Side-chain replacements in a minibinder against a cyclophilin-like domain

The target is a cyclophilin-like domain-containing protein from Actinomycetes, and the sequence used here may represent a single domain of it. The site is formed mainly by strands and loops, which present aromatic rings among polar and charged side chains.

Target sequence: MNNETPIRITVGGSSLNATLSNNPAARSLISQLPLSLDFSDFGGQEVSARPPKPLTMEGMPSGESAPEGTIGYYTPDHVIVLYYTDVPRFTGIVRLGRIQGDMSAFRGWSGSQSVTIERR

Starting sequence of the 84-residue minibinder: DKKAEVRAYFKSFANIAKASNIDTDLIKAAEDAFKAYDDSDDADEGSDALSEALEELVEGSEGSTDPKTKRAADMAEEIIEILQ

Predicted structure:
Amino acid sequence: MNNETPIRITVGGSSLNATLSNNPAARSLISQLPLSLDFSDFGGQEVSARPPKPLTMEGMPSGESAPEGTIGYYTPDHVIVLYYTDVPRFTGIVRLGRIQGDMSAFRGWSGSQSVTIERR
Amino acid sequence: DKKAEVRAYFKSFANIAKASNIDTDLIKAAEDAFKAYDDSDDADEGSDALSEALEELVEGSEGSTDPKTKRAADMAEEIIEILQ
Repeated sequence: MNNETPIRITVGGSSLNATLSNNPAARSLISQLPLSLDFSDFGGQEVSARPPKPLTMEGMPSGESAPEGTIGYYTPDHVIVLYYTDVPRFTGIVRLGRIQGDMSAFRGWSGSQSVTIERR
Repeated sequence: DKKAEVRAYFKSFANIAKASNIDTDLIKAAEDAFKAYDDSDDADEGSDALSEALEELVEGSEGSTDPKTKRAADMAEEIIEILQ
């Protein structure tokens, strides 16, 4: 049984449907929702923010790939990541879920933006 | 294909490195070595030069406290491993 958790991600005036997977790190994130965090661009490939509590990593792989649309966690920096490009497997990346639809809302930032993550 | 794999890894590495505090001469050297590697039809041509350029970049990044620099250096090490 795959119990994905439906969530909504809001940035600016836009809302996106997304899902969180049923894995230990994703459940750790769910326990902290709803969140409003200031996400910042990282390297022109992703945006990230640190959650109030680090996510639980027990039972997660040492690294995973992060295709565009992935909701991930980068363990060394303790950040939630929204990937708007394809990123291959690097140590420290784990998948939490995915965003459905167009990632254009996350491109071209000149500063941080508030992103709300909540169950729907 | 190993070159396709290295190409994907290098693209991501370069994005992070250009946003980091890494010496731009080291980044340029790695990019030039990658281009020579990627342009060759020979699977192994340019591999040693690319690995060497990435090793120098990793060495030049030792001790940094900048998260982007540390991440780029770690990414470079993963590419070096692929090239072996």

All structures and effects on binding described here come from computation, not experiment.

The starting binder meets the site with its first and fourth helices. From the first, Tyr9 lies along the target loop from Pro88 to Phe90, Ser12 hydrogen-bonds to target Gln45, and Ile16 rests against target Phe42 and Gln45. From the fourth, Lys68 and Arg71 touch target Phe42, Met75 touches target Phe90, and Arg71 and Glu78 form salt bridges with target Glu46 and Arg89, respectively. Each step makes one replacement in the best binder so far, called the reference, and is judged against it.

M75F, compared with the starting design, is predicted to enhance affinity for the target. The methionine contacts only target Phe90, whereas the phenylalanine spans Phe90 and Val87. Binder Arg71 also gains a salt bridge to target Asp77 and contact with Phe90, and binder Pro67 reaches target Phe42. In exchange, binder Tyr9 and Ser12 leave target Phe90, and binder Glu78 loses its salt bridge. The broad, rigid ring plausibly covers the nonpolar face of the loop more fully. This variant becomes the reference.

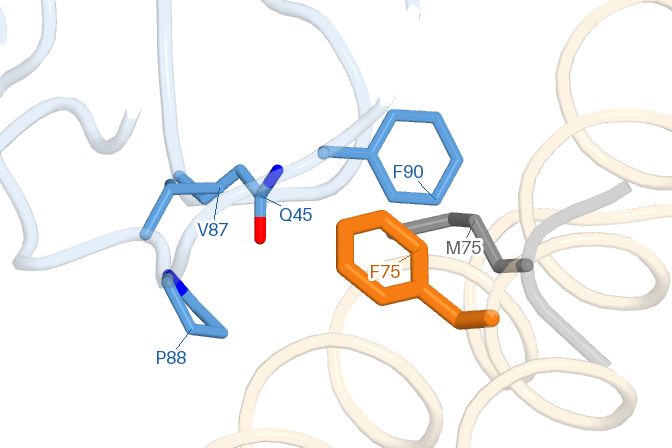
M75F, with the old side chain in gray, the new one in orange, and target Gln45, Val87, Pro88 and Phe90 in blue. Dashes in these pictures mark polar contacts in a single prediction; the discussion ignores those that don't recur across predictions.

According to the model, R71N likely diminishes binding greatly. In the reference, this arginine lies against target Phe42, Tyr74 and Phe90 while pairing with Glu46 and Asp77. The variant cannot be placed reliably on the target, so its contacts are unknown. A short, neutral asparagine presumably supplies neither the reach nor the charge that this aromatic and acidic patch favors.

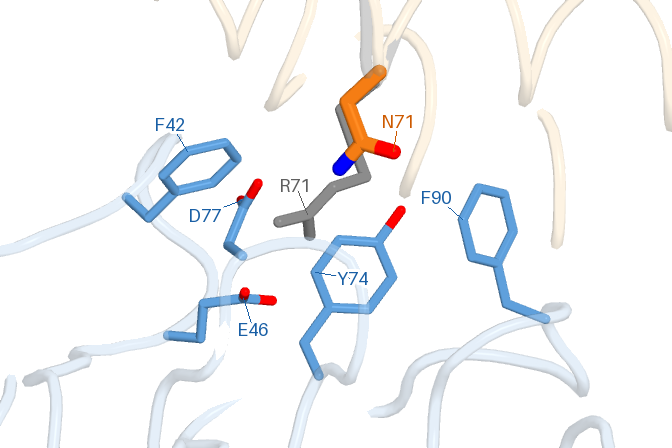
R71N, overlaid on the pose of the reference, with target Phe42, Glu46, Tyr74, Asp77 and Phe90.

With A8L in the binder's first helix, predicted affinity falls far below that of the reference. The alanine only grazes target Pro88. Leucine packs against it, but binder Phe75 loses target Val87. The added bulk may alter how the loop sits against the binder, trading a valuable contact for a lesser one.

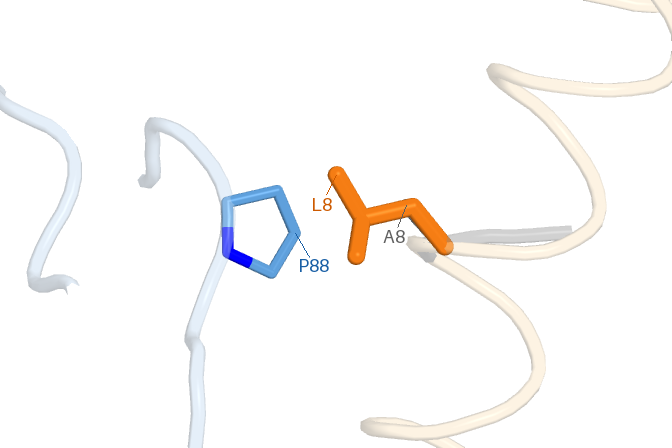
A8L beside target Pro88.

The next step tries I16S, and modelled binding drops sharply. Isoleucine provides a branched, nonpolar surface for target Phe42 and Gln45, which the small, polar serine scarcely reaches. The effect extends to the fourth helix, where binder Pro67, Arg71 and Phe75 lose target Phe42, Asp77 and Val87, respectively. Ile16 therefore seems to help seat both helices.

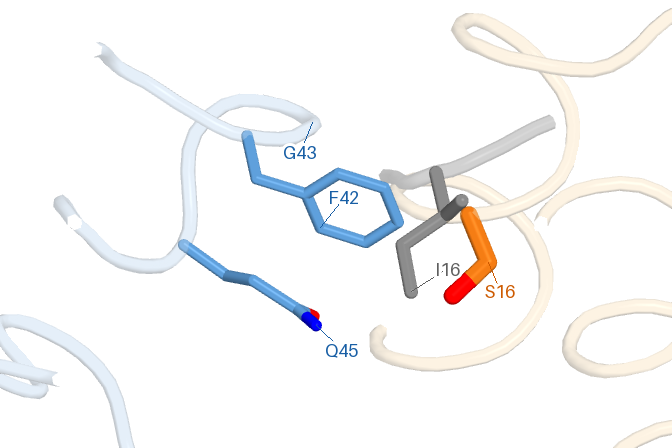
I16S with target Phe42, Gly43 and Gln45.

The computed verdict on F75V is much reduced binding. Valine retains contact with target Phe90 but not Val87, and binder Pro67 parts from target Phe42. Since valine is also nonpolar, hydrophobicity alone appears insufficient without the size to span the loop.

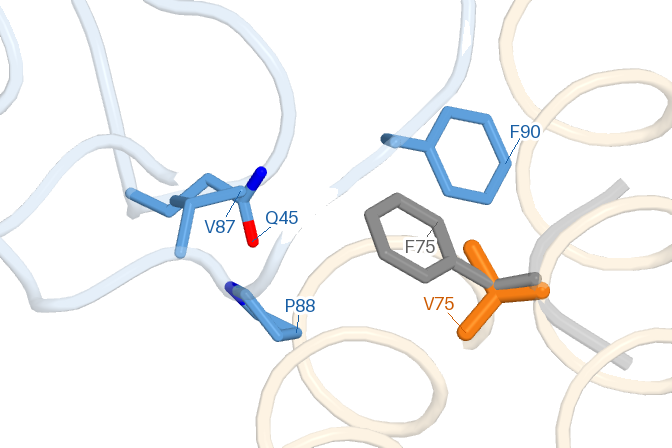
F75V with target Gln45, Val87, Pro88 and Phe90.

F75P is expected to make binding far weaker. Proline likewise reaches only target Phe90, while binder Pro67 loses target Phe42 and binder Arg71 loses target Phe90. New contacts, from binder Tyr9 to target Phe90 and a hydrogen bond from binder Asp74 to target Tyr74, do not compensate. Besides being short, proline lacks a backbone amide hydrogen and may distort the fourth helix.

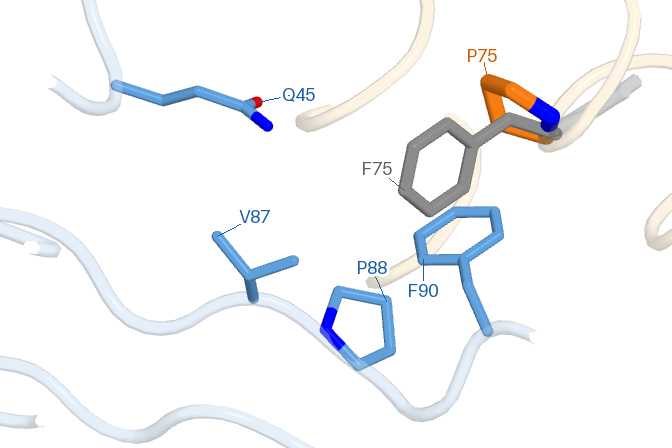
F75P facing target Val87, Pro88 and Phe90.

Relative to the reference, P67K is predicted to increase affinity. At this fourth-helix position, lysine preserves the proline's contact with target Phe42 and extends to Asp77. A positive side chain may suit that acidic neighbor, although no salt bridge is seen and the like charge of target Arg50 lies close by. The replacement is carried forward, so the reference now holds M75F and P67K.

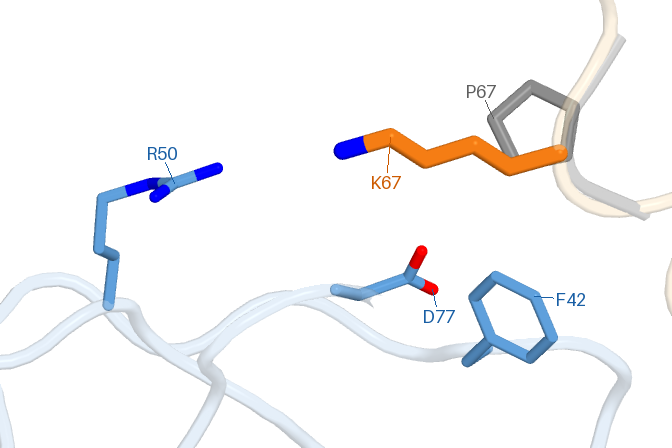
P67K with target Phe42, Arg50 and Asp77.

The model suggests that R71H weakens binding severely. Histidine still touches target Phe42, Tyr74 and Phe90, but the salt bridges to Glu46 and Asp77 disappear. Binder Ser12 also loses its hydrogen bond, and binder Lys67 leaves target Phe42. Histidine, like asparagine, is shorter than arginine and largely uncharged, which implies that contact with the rings is not enough without charge pairing.

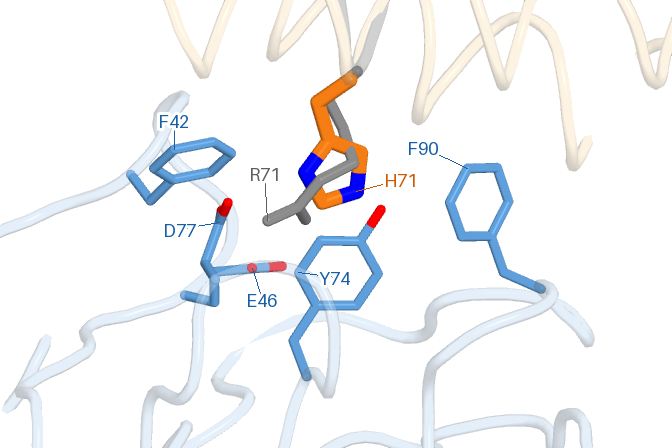
R71H among target Phe42, Glu46, Tyr74, Asp77 and Phe90.

For the Y9K variant, computed affinity roughly matches the reference. Lysine reproduces the tyrosine's contact with target Pro88 and its hydrogen bond to the Arg89 backbone, and adds Phe90. Binder Ser12 exchanges target Gln45 for Phe90, binder Glu78 gains hydrogen bonds to target Thr91, and binder Lys67 loses target Phe42 and Asp77. These changes apparently balance, and the reference keeps Tyr9.

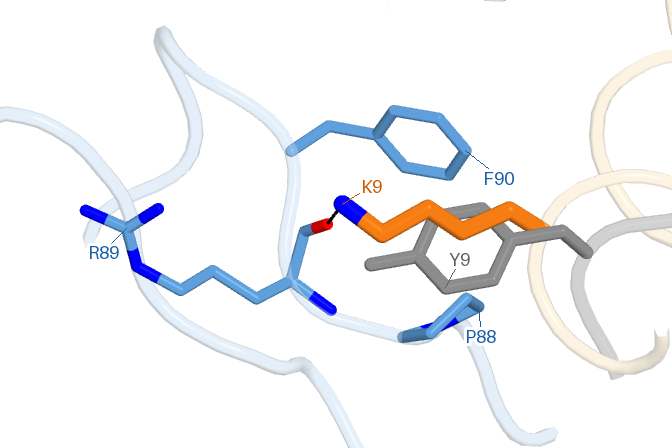
Y9K alongside target Pro88, Arg89 and Phe90.

When K67I is tried, binding declines in the model. Isoleucine keeps contact with target Phe42 but misses Asp77, much as the original proline does, and binder Ser12 loses its hydrogen bond to target Gln45. The lysine's reach toward Asp77 thus seems to be worth more than any relief from repulsion by target Arg50.

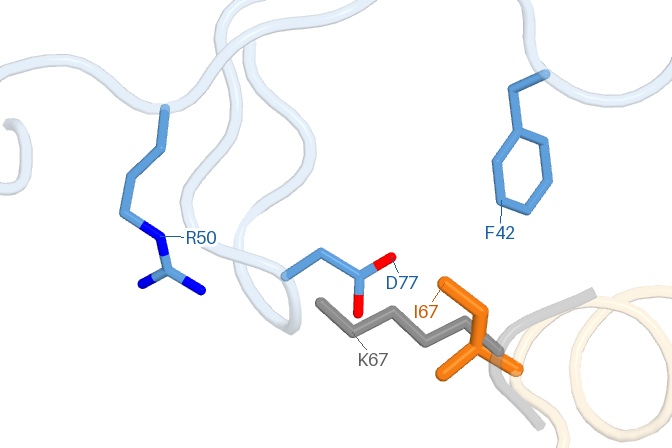
K67I near target Phe42, Arg50 and Asp77.

The prediction for K68Y is greatly reduced binding. Like the lysine, tyrosine lies against target Phe42, and it adds a hydrogen bond to the backbone of target Asp41. Binder Tyr9 gains packing against target Arg89, while binder Ser12 loses target Gln45. These contacts do not readily explain so large a decline.

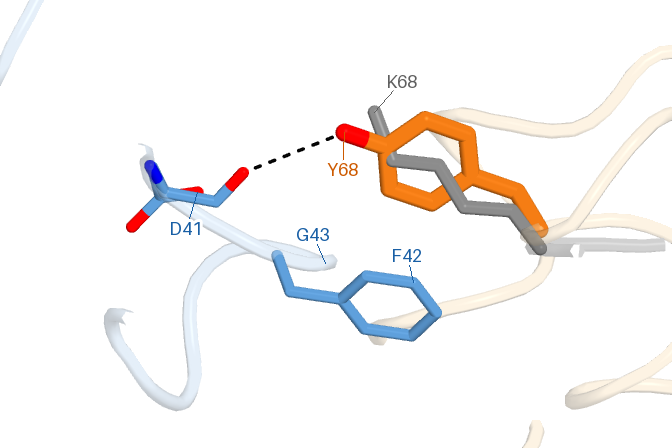
K68Y with target Asp41, Phe42 and Gly43.

E78K makes predicted binding weaker. The glutamate rests against target Phe90, whereas lysine finds no stable partner on the target, although binder Tyr9 gains packing against target Arg89. The lost contact may be responsible. A broken salt bridge is not the explanation, since the reference already lacks the one to Arg89.

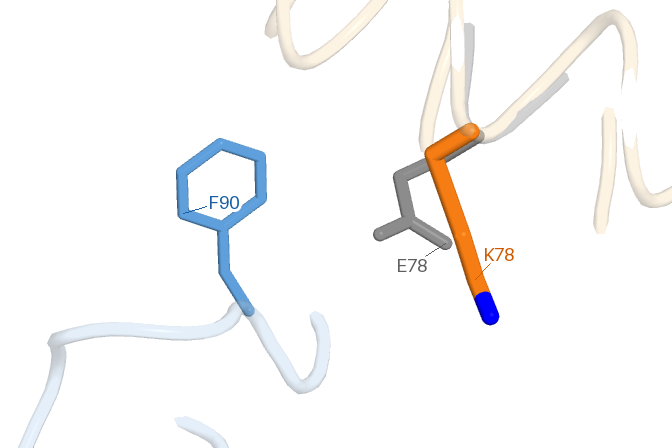
E78K beside target Phe90.

K67Y, set against the reference, is predicted to lower affinity substantially. Lysine lies against target Phe42 and Asp77, but the tyrosine variant yields no dependable binding geometry for comparison. A bulky ring may fit poorly where a flexible chain is accommodated, though this remains conjecture.

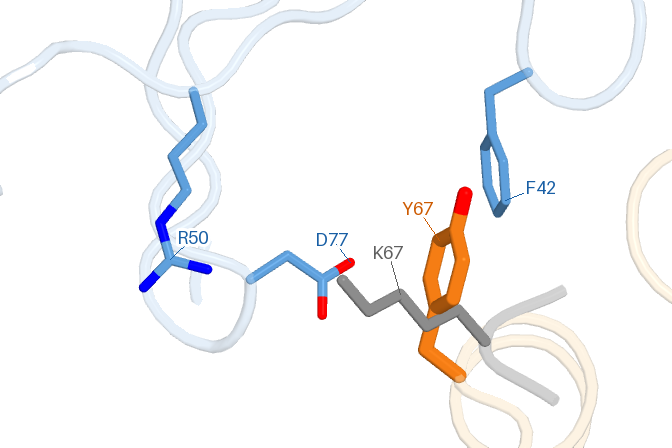
K67Y with target Phe42, Arg50 and Asp77.

By the model's account, E78F likely causes a large loss of binding. The new ring makes only glancing contact with target Phe90, less than the glutamate does. Binder Arg71 also loses target Phe90 and binder Phe75 loses target Val87, while binder Tyr9 gains packing on target Arg89. Both replacements at position 78 give up packing on Phe90, and this one may cost more because it also disturbs its neighbors.

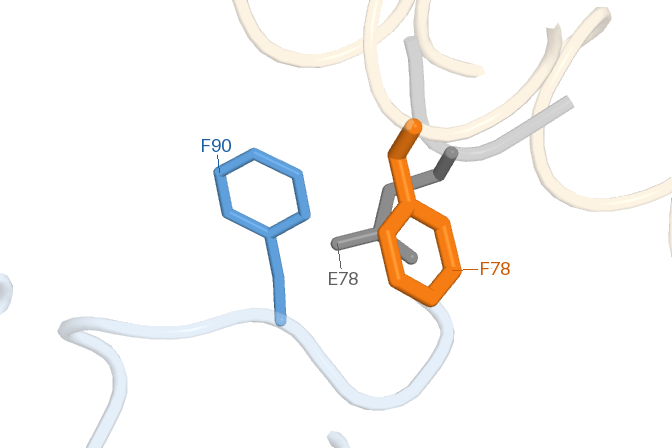
E78F next to target Phe90.

With S12G on the binder, expected affinity is far lower than in the reference. Glycine has no hydroxyl to bond with target Gln45 and hardly meets that residue, and binder Phe75 loses target Val87. Its backbone flexibility may additionally loosen the first helix.

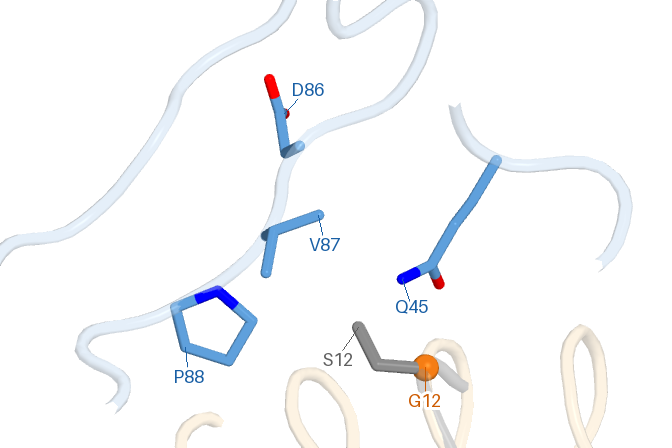
S12G with target Gln45, Asp86, Val87 and Pro88.

A further step tries S12Q, and computed binding falls steeply. Where serine simply hydrogen-bonds to target Gln45, glutamine bonds to it through side chain and backbone, packs against target Gln45 and Val87, and bonds to the Asp86 backbone. Binder Tyr9 also gains packing on target Arg89. The richer contacts do not explain the result, although confining a long polar side chain could carry a cost.

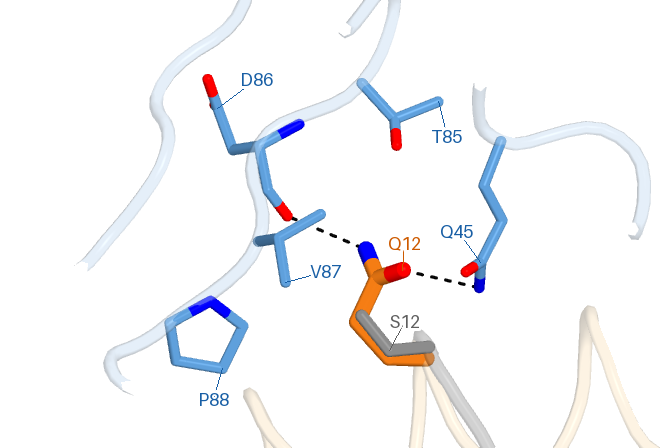
S12Q among target Gln45, Thr85, Asp86, Val87 and Pro88.

The modelled verdict on F75H is much poorer binding. Histidine touches target Phe90 but not Val87. Binder Arg71 and Asp74 lose target Phe90 as binder Tyr9 gains it, and binder Lys67 leaves target Phe42. A smaller, more polar ring appears to be no substitute for phenylalanine, the only residue tried here that reaches Val87.

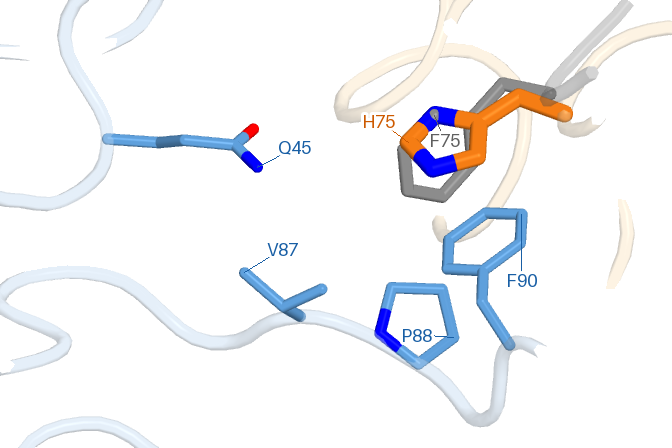
F75H with target Gln45, Val87, Pro88 and Phe90.

S12Y is predicted to make binding weaker. In place of the serine's side-chain hydrogen bond, tyrosine bonds to target Gln45 through its backbone, bonds to target Glu46, and packs against these residues and Val87. Binder Asn15 also reaches target Gln45, but binder Phe75 loses target Val87. Taken with glycine and glutamine, this suggests that a small polar side chain fits the position best.

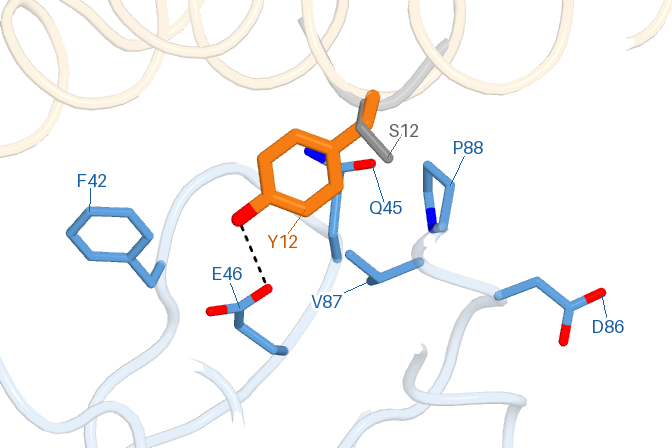
S12Y with target Phe42, Gln45, Glu46, Asp86, Val87 and Pro88.

The best design overall carries M75F and P67K. It is predicted to bind far better than the starting design, and its interface is modelled with confidence.

Final sequence: DKKAEVRAYFKSFANIAKASNIDTDLIKAAEDAFKAYDDSDDADEGSDALSEALEELVEGSEGSTDKKTKRAADFAEEIIEILQ

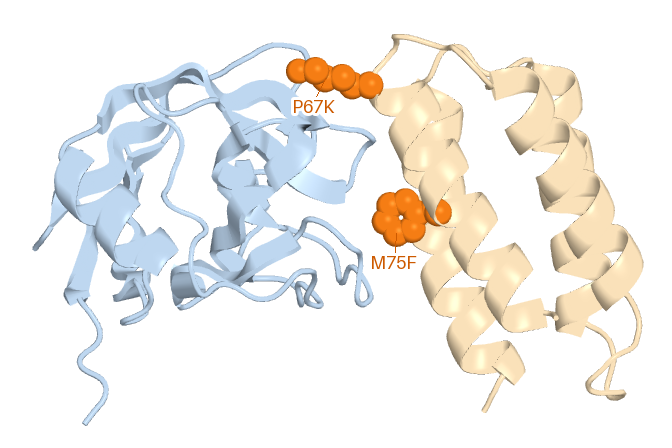
The whole final complex, with the target in pale blue, the binder in pale orange, and the side chains introduced by M75F and P67K as orange spheres.

The predictions favor a binder that covers target Phe42, Val87 and Phe90 while bringing positive charge to Glu46 and Asp77. On the binder's fourth helix, this means arginine at position 71 to combine aromatic packing with salt bridges, phenylalanine at 75 to span the nonpolar loop, and a long, flexible lysine at 67, with Lys68 and Glu78 retained. On the first helix, they favor a nonpolar isoleucine at 16, a small hydrogen-bonding serine at 12 and a compact alanine at 8, while position 9 accepts either tyrosine or lysine.

The predictions disfavor shorter, neutral residues at binder position 71, smaller or more polar ones at 16 and 75, glycine at 12, added bulk at 8 and 12, charge reversal at 78, and the aromatic rings tried at 67, 68 and 78. Extra contacts alone are a poor guide at this site, since several replacements add them and still lower predicted affinity.